# Substitutions in a minibinder against the CRISPLD2 LCCL domain

The target is the LCCL domain of mouse cysteine-rich secretory protein LCCL domain-containing 2: MTQVVHCDTKMKDSCKGSTCNRYQCPAGCLSNKAKVFGSLFYESSSSICRAAIHYGVIDDRGGLVDVTRNGMVPFFVKSQKNGMESLSKYKPSSSF

The starting design is a helical minibinder of 66 residues: HLTIDEMAIEIAYRLHRAIQASGSPAQRGELKRQWNLIGEAHKNEDERKVRRYYPEGRAAIREAEQ

The two are predicted to dock like this:
Amino acid sequence: MTQVVHCDTKMKDSCKGSTCNRYQCPAGCLSNKAKVFGSLFYESSSSICRAAIHYGVIDDRGGLVDVTRNGMVPFFVKSQKNGMESLSKYKPSSSF
Amino acid sequence: HLTIDEMAIEIAYRLHRAIQASGSPAQRGELKRQWNLIGEAHKNEDERKVRRYYPEGRAAIREAEQ
Repeated sequence: MTQVVHCDTKMKDSCKGSTCNRYQCPAGCLSNKAKVFGSLFYESSSSICRAAIHYGVIDDRGGLVDVTRNGMVPFFVKSQKNGMESLSKYKPSSSF
Repeated sequence: HLTIDEMAIEIAYRLHRAIQASGSPAQRGELKRQWNLIGEAHKNEDERKVRRYYPEGRAAIREAEQ
């Protein structure tokens, strides 16, 4: 049920098969360069672990992240939060 | 006082949730119209339109939640 992932693992690439909603993130993802799109909800090509840092459920020490997939969302707004800058995306896309 | 980024984030999230909860095609259509308006305004960095559409979007969400 818990998937161990890397700092650059994208939500859309993270699961094969059934429900995948819990991830083990490593330490050090704040310094990773993988992109995050959105604020409070994130576009599915975003790094799981860096989005989790941006949201605030973990910090640079890593940890467990529980994810809910939210379906298609019309656009994503950038912000700077918890030491990380995210990006905007104005194309309707899957979200988490 | 909210920034236009904060307004857009709130509306996109709440409109998404309201559309998924609505059983009415007419309400879903109006909610989608509202998200396109504020999304386009924010994309164009049009602060005046974002601030105008923000309360309209909130009103549509409240209507759909009843």

The target site includes Phe41, Asn70 and Val73 in strands, and Ser39, Leu40, Pro74, Phe75, Val77, Lys78 and Tyr90 in loops. All structures and outcomes are computed rather than measured, with each effect drawn from a comparison of predicted interfaces.

Each step alters the template, meaning the best binder so far. The starting design, which cannot be placed reliably on the target, is the first template.

## Glutamine 20 to glutamate

What does a negative charge at this helix 1 position do?

The prediction is essentially unchanged, and the template stays. Glu20 only grazes the target's Asn70 and Gly71, neither of which offers an opposite charge.

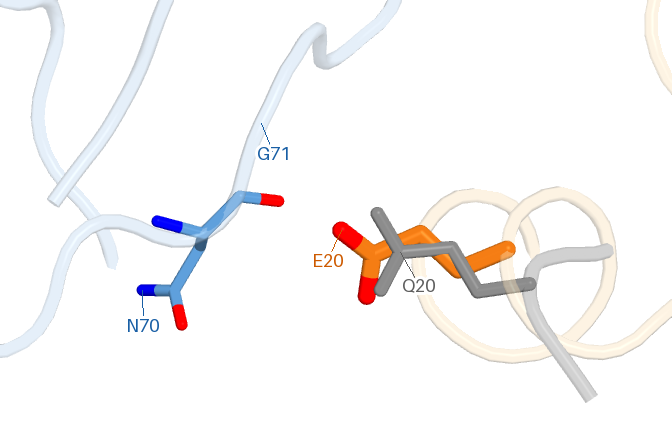
Glutamine 20 to glutamate, with the old side chain gray, the new one orange, and target Asn70 and Gly71 blue. Here and below, any dashes link polar atoms that lie close in one sampled model; only those that persist from model to model count as bonds in the text.

## Glutamine 20 to asparagine

How does a shorter amide compare?

It comes out about level, so Gln20 remains. Asn20 makes no consistent contact with the target.

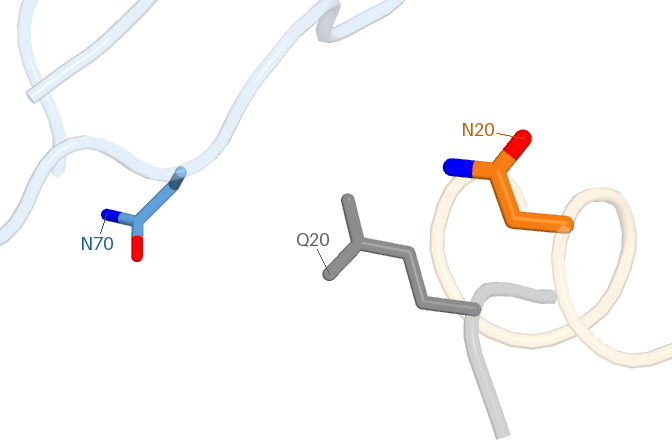
Glutamine 20 to asparagine, with target Asn70.

## Isoleucine 9 to tyrosine, tryptophan 35 to isoleucine, glycine 39 to phenylalanine, lysine 43 to phenylalanine

What follows from redistributing aromatic rings across helices 1 and 2?

The result is a predicted loss, and the set is dropped. Neither design docks reliably, so contacts cannot explain it.

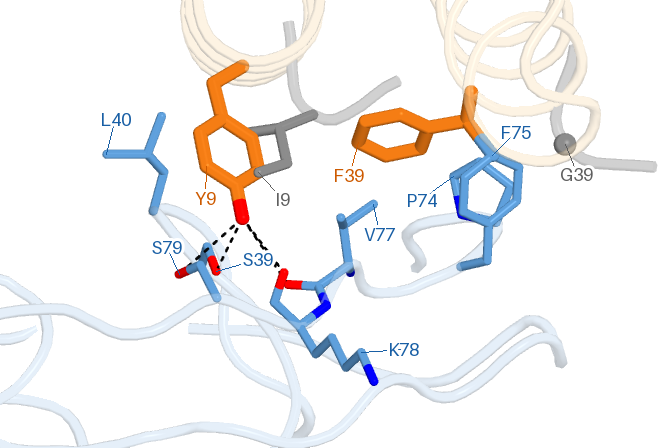
Isoleucine 9 to tyrosine and glycine 39 to phenylalanine, with target residues including Leu40, Phe75 and Val77.

## Tryptophan 35 to arginine, histidine 42 to asparagine

How does a more polar helix 2 fare?

It brings a predicted loss and is discarded. The binder's placement remains uncertain, and neither substitution can be singled out.

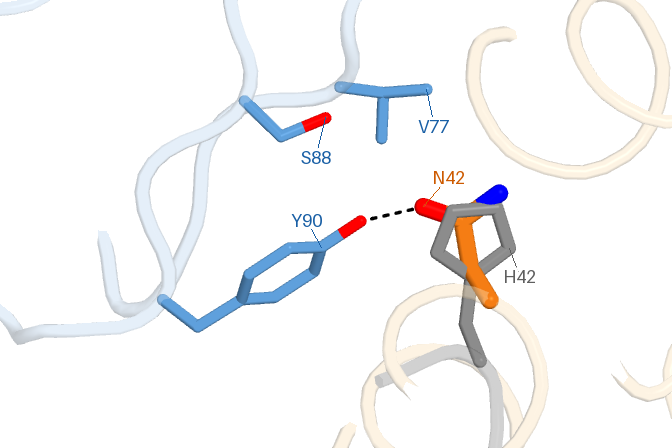
Histidine 42 to asparagine, with target Val77, Ser88 and Tyr90.

## Histidine 16 to threonine, lysine 43 to leucine

What if helix 1 trades a ring for a hydroxyl, and helix 2 a charge for a hydrocarbon?

A predicted loss leaves the template as it is. There is no dependable interface from which to read a cause.

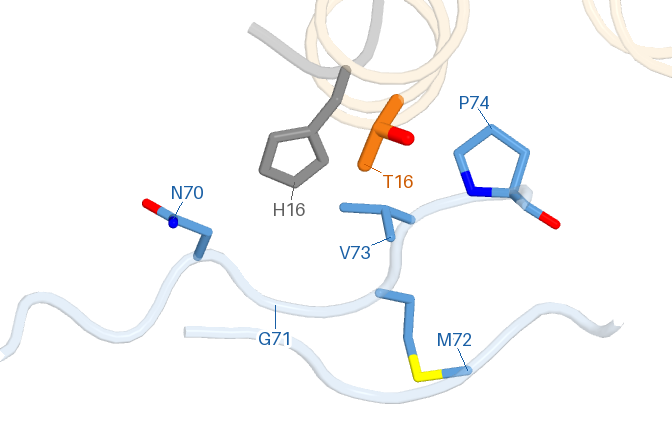
Histidine 16 to threonine, with target Asn70 through Pro74.

## Lysine 43 to phenylalanine

What does this helix 2 substitution do alone?

It gives a predicted loss and is not kept. Docking is still unresolved, but the result suggests that replacing Lys43 contributes to the losses of the earlier sets that do so.

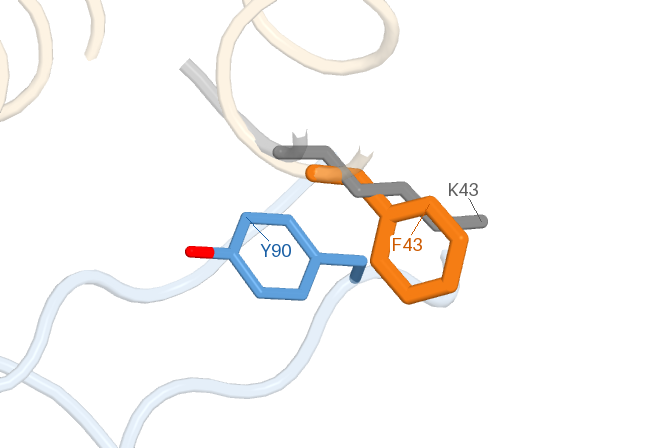
Lysine 43 to phenylalanine, with target Tyr90.

## Tyrosine 13 to valine

Does a small branched side chain here in helix 1 change anything?

There is no appreciable predicted change, and Tyr13 stays. The binder still lacks a well-defined position, so this says little about tyrosine's worth in a formed interface.

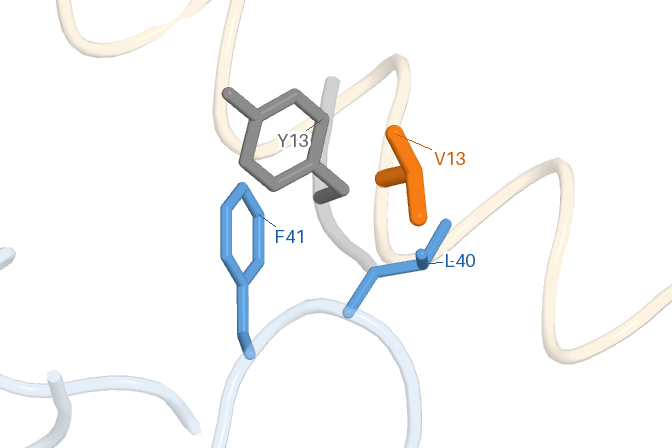
Tyrosine 13 to valine, with target Leu40 and Phe41.

## Lysine 43 to aspartate

What comes of reversing this charge in helix 2?

The reversal is a predicted loss. Lysine stays, preferred over both an acid and an aromatic ring, though no trustworthy contacts show why.

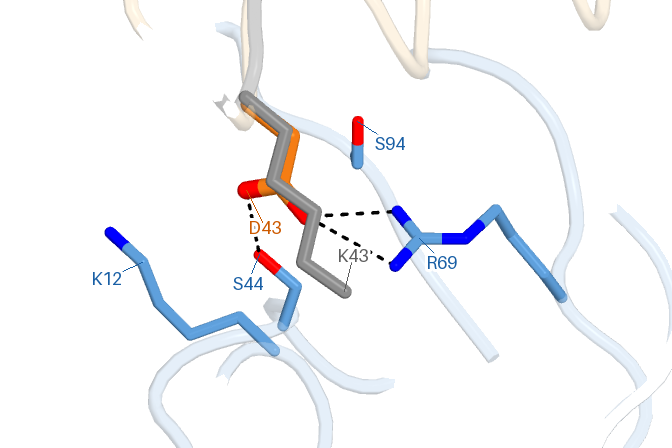
Lysine 43 to aspartate, with the old binder overlaid on the new pose, and target Lys12, Ser44, Arg69 and Ser94.

## Alanine 12 to glutamine

How does a longer, polar side chain fare here in helix 1?

It yields a predicted gain, and Gln12 enters the template. The binder now has a credible position, with Gln12 lying against the target's Phe41 and Phe75 and hydrogen bonding to the Phe75 backbone. Glutamine probably suits this spot because its methylene groups can rest on aromatic rings while its amide reaches the main chain. Alanine's methyl group cannot make that bond.

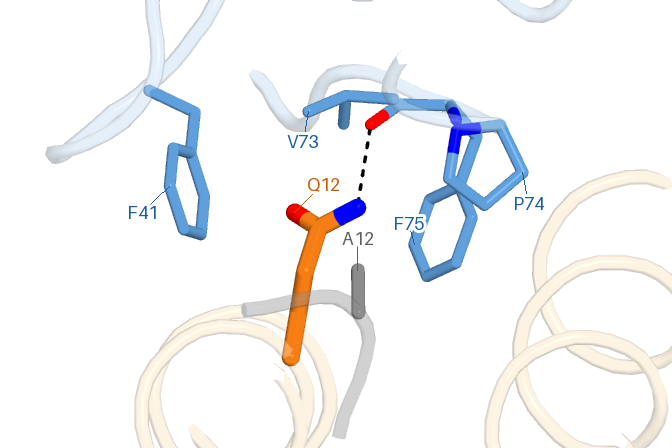
Alanine 12 to glutamine, with target Phe41, Val73, Pro74 and Phe75.

## Lysine 32 to glutamate, tryptophan 35 to arginine

What do these two charge changes in helix 2 produce?

They produce a large predicted loss and are dropped. In the template, Trp35 covers the target's Val73, Pro74 and Phe75, while Lys32 has no lasting target contact. Afterwards, reliable docking disappears. A charged arginine facing that nonpolar patch is a plausible cause, though it is not tested alone.

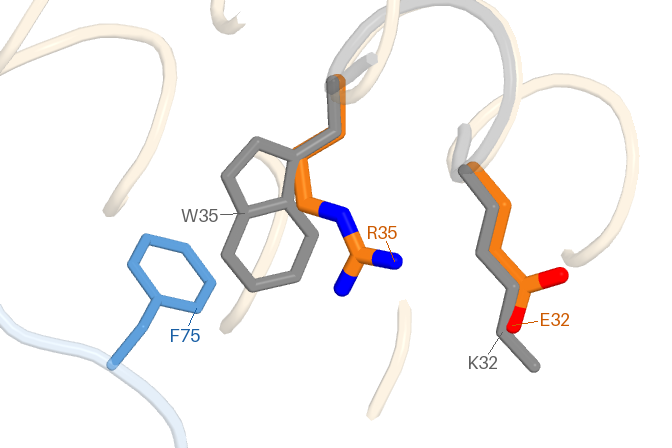
Tryptophan 35 to arginine and lysine 32 to glutamate, with the old binder overlaid on the new pose, and target Phe75.

## Tryptophan 35 to leucine, proline 55 to glutamate

How does the design respond to this pair in helices 2 and 3?

It shows a large predicted gain, and both substitutions carry forward. Leu35 keeps contact with the target's Pro74 and Phe75 but gives up Val73. Position 55 makes no regular target contact in either design. Leucine may fit the patch more easily, and removing proline may steady helix 3, but their contributions cannot be separated.

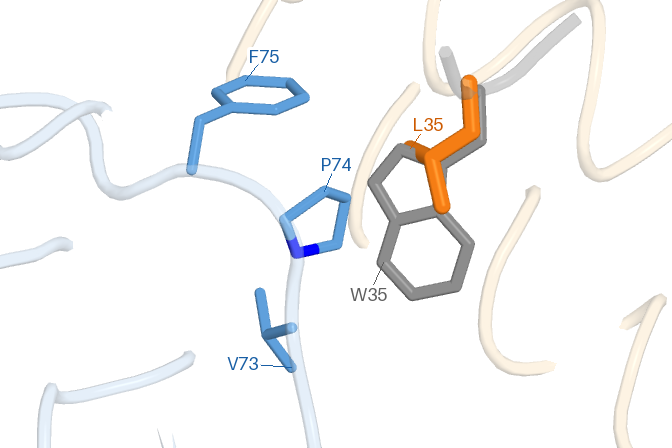
Tryptophan 35 to leucine, with target Val73, Pro74 and Phe75.

## Isoleucine 9 to tryptophan, histidine 16 to asparagine, leucine 35 to tyrosine, lysine 43 to tryptophan

What happens with these mostly larger side chains in helices 1 and 2?

A large predicted loss follows, and none is kept. In the template, Ile9 meets target Ser39, Leu40 and Val77, and His16 touches target Phe41 and hydrogen bonds to the Asn70 backbone. Leu35 rests on target Pro74 and Phe75, and Lys43 on Tyr90. The variant has no secure placement, perhaps because bulky rings crowd an already fitted surface.

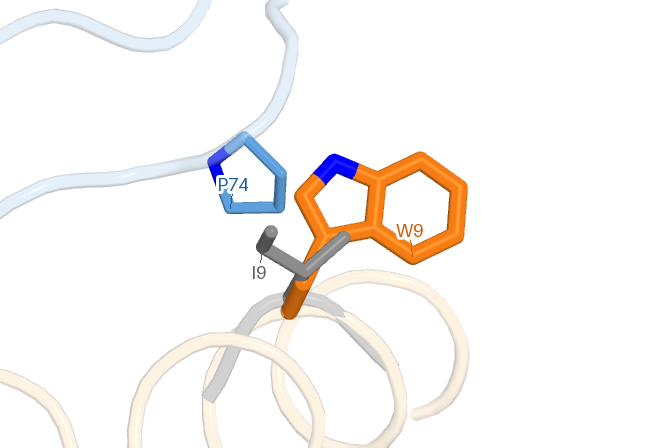
Isoleucine 9 to tryptophan, with the old binder overlaid on the new pose, and target Pro74.

## Alanine 8 to glutamine, tyrosine 13 to valine, leucine 35 to tryptophan, glycine 39 to isoleucine

What is the effect of shifting bulk around the same helices?

The effect is a large predicted loss, so the template stands. Beforehand, Tyr13 lies against target Leu40 and Phe41, Ala8 skims Val77, and Gly39 skims Phe75 and Tyr90. Afterwards, docking is uncertain. Positions 8 and 39 may have little spare room, but losing Tyr13 or Leu35 could also be responsible.

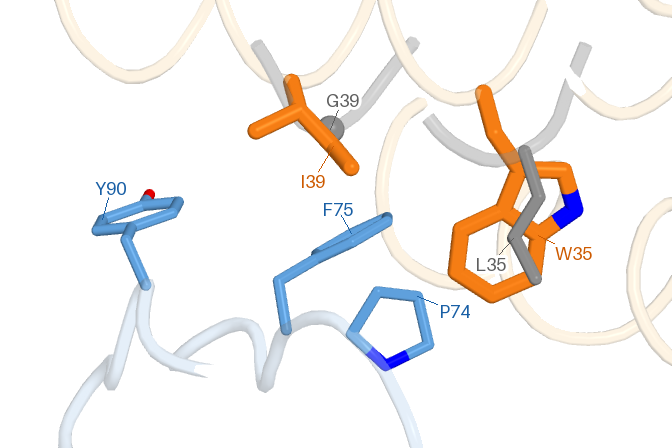
Leucine 35 to tryptophan and glycine 39 to isoleucine, with target Pro74, Phe75 and Tyr90.

## Glutamine 12 to alanine

How does the original helix 1 residue fare in the present template?

Restoring it causes a predicted loss, and Gln12 stays. Ala12 still touches target Phe75 but loses Phe41 and the backbone hydrogen bond. Elsewhere, binder His16 picks up target Val73, binder Arg17 meets Phe41, and binder Gln20 hydrogen bonds to the Asn70 backbone. These additions do not compensate, which supports an anchoring role for Gln12.

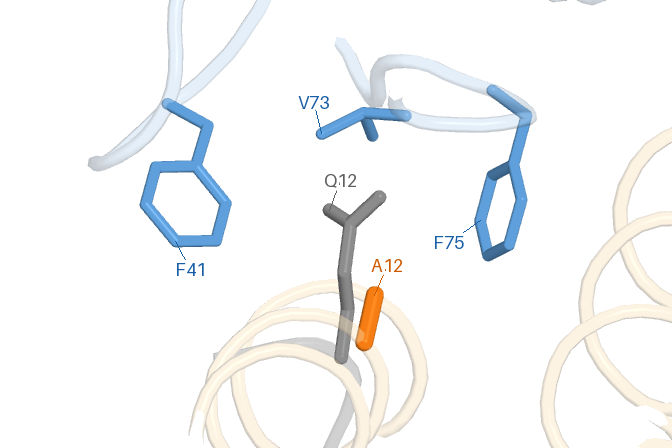
Glutamine 12 to alanine, with target Phe41, Val73 and Phe75.

## Histidine 1 to methionine, lysine 32 to glutamate, isoleucine 38 to methionine, glutamate 65 to glutamine

What do substitutions spread over the N-terminus and helices 2 and 3 add up to?

Together they give a predicted gain, and all join the template. Only position 38 consistently touches the target, at Phe75 both before and after. Flexible methionine may follow that ring better than branched isoleucine, but the contacts do not establish the cause. Glu32 is tolerated here, which adds to the suspicion that Arg35 drives the loss when those two are paired.

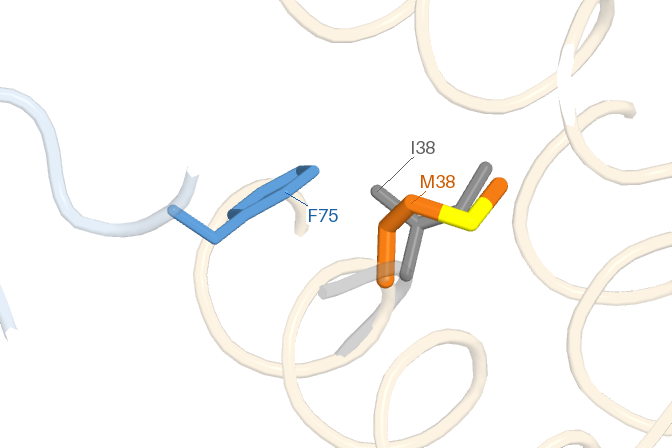
Isoleucine 38 to methionine, with target Phe75.

## Histidine 42 to asparagine

What happens when a small amide replaces this helix 2 ring?

The step is a predicted loss, and His42 remains. Histidine sits against target Val77 and hydrogen bonds to Tyr90. Asparagine bonds to and rests on Tyr90 but loses Val77, while binder His16 loses its packing against target Asn70. The ring's advantage may lie in spanning both Val77 and Tyr90.

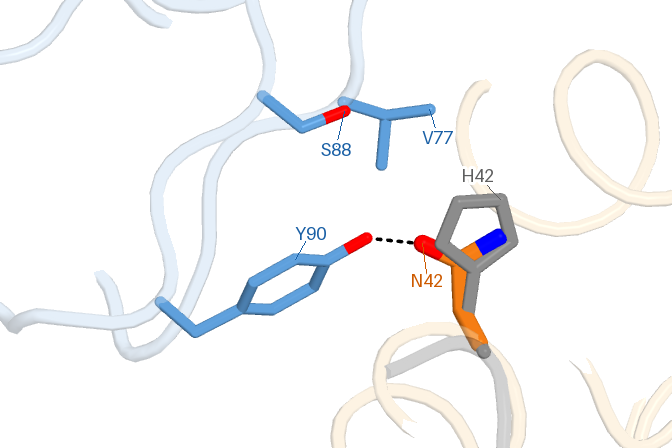
Histidine 42 to asparagine, with target Val77, Ser88 and Tyr90.

## Lysine 43 to arginine

How does a different positive side chain compare in helix 2?

The prediction holds about steady, and Lys43 is retained. Both residues lie against target Tyr90, suggesting that either long, basic side chain can serve.

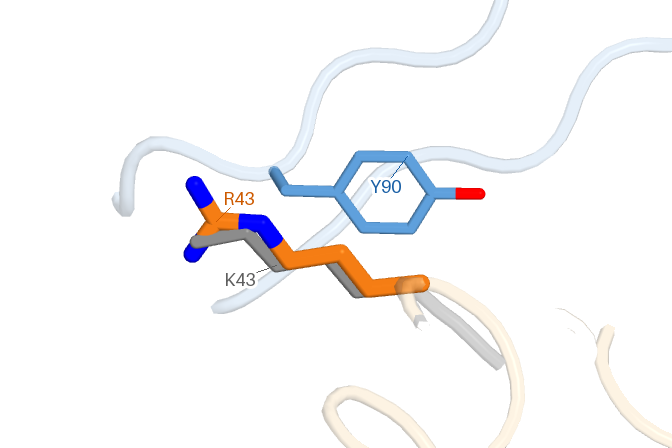
Lysine 43 to arginine, with target Tyr90.

## Methionine 1 to glycine, serine 24 to aspartate

What do these two loop substitutions do?

They are roughly neutral in the prediction and are not adopted. Neither position engages the target consistently, before or after.

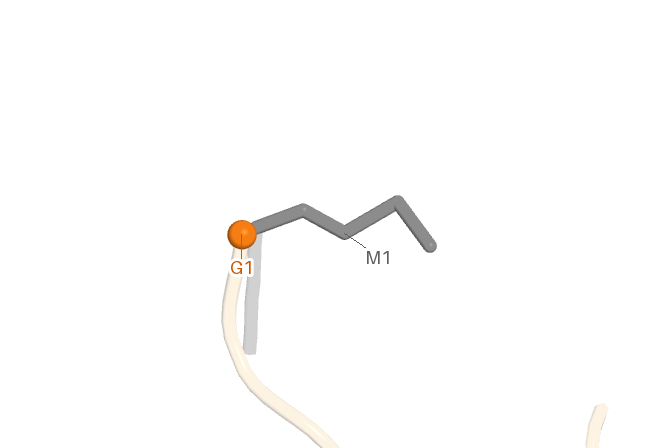
Methionine 1 to glycine, with no target residue near enough to draw.

## Aspartate 5 to histidine, alanine 8 to valine, leucine 35 to tyrosine, methionine 38 to phenylalanine

How do added rings and a branch in helices 1 and 2 fare?

They bring a large predicted loss and are discarded. The template's Asp5 touches target Val77 and forms a salt bridge with Lys78, while its Ala8, Leu35 and Met38 all border target Phe75. The variant no longer docks convincingly. Removing the charge pair and crowding Phe75 are both possible reasons.

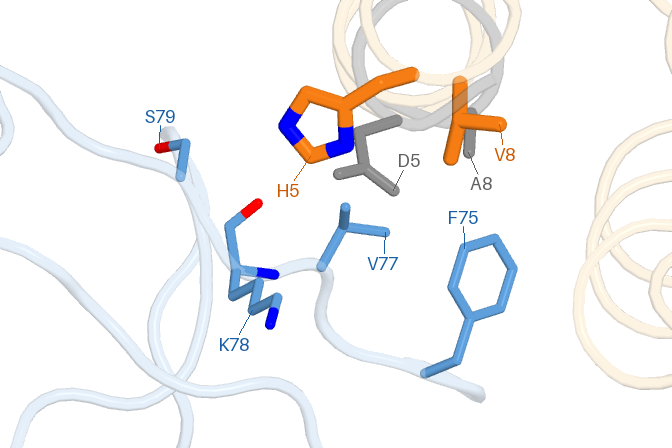
Aspartate 5 to histidine and alanine 8 to valine, with target Phe75, Val77, Lys78 and Ser79.

## The resulting design and the target's preferences

The best design overall is: MLTIDEMAIEIQYRLHRAIQASGSPAQRGELERQLNLMGEAHKNEDERKVRRYYEEGRAAIREAQQ

It carries Met1, Gln12, Glu32, Leu35, Met38, Glu55 and Gln65, and shows a large predicted gain over the start, with a confidently modelled interface.

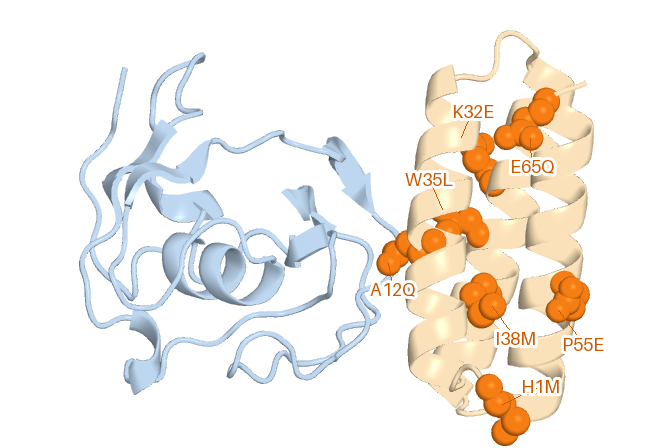
The final complex, with the target pale blue, the binder pale orange, and side chains that differ from the start as orange spheres.

The predictions favor two helices that cover the target's nonpolar surface around Phe41, Phe75 and Val77 while making well-placed polar bonds. The clearest evidence is for binder Gln12, whose amide reaches the target's Phe75 backbone, and His42, whose ring links target Val77 and Tyr90. Binder position 43 favors lysine or arginine beside Tyr90.

Other preferences rest on modelled contacts and combined substitutions. Helix 1 offers an acid at position 5 for target Lys78, an aliphatic side chain at 9 for Leu40 and Val77, and rings at 13 and 16 for Phe41. Helix 2 offers medium-sized nonpolar side chains at 35 and 38 for Phe75.

The predictions disfavor alanine at binder position 12, asparagine at 42 and, in the starting design, phenylalanine or aspartate at 43. More tentatively, they argue against arginine or large rings at 35 and extra bulk at 8, 9 and 39.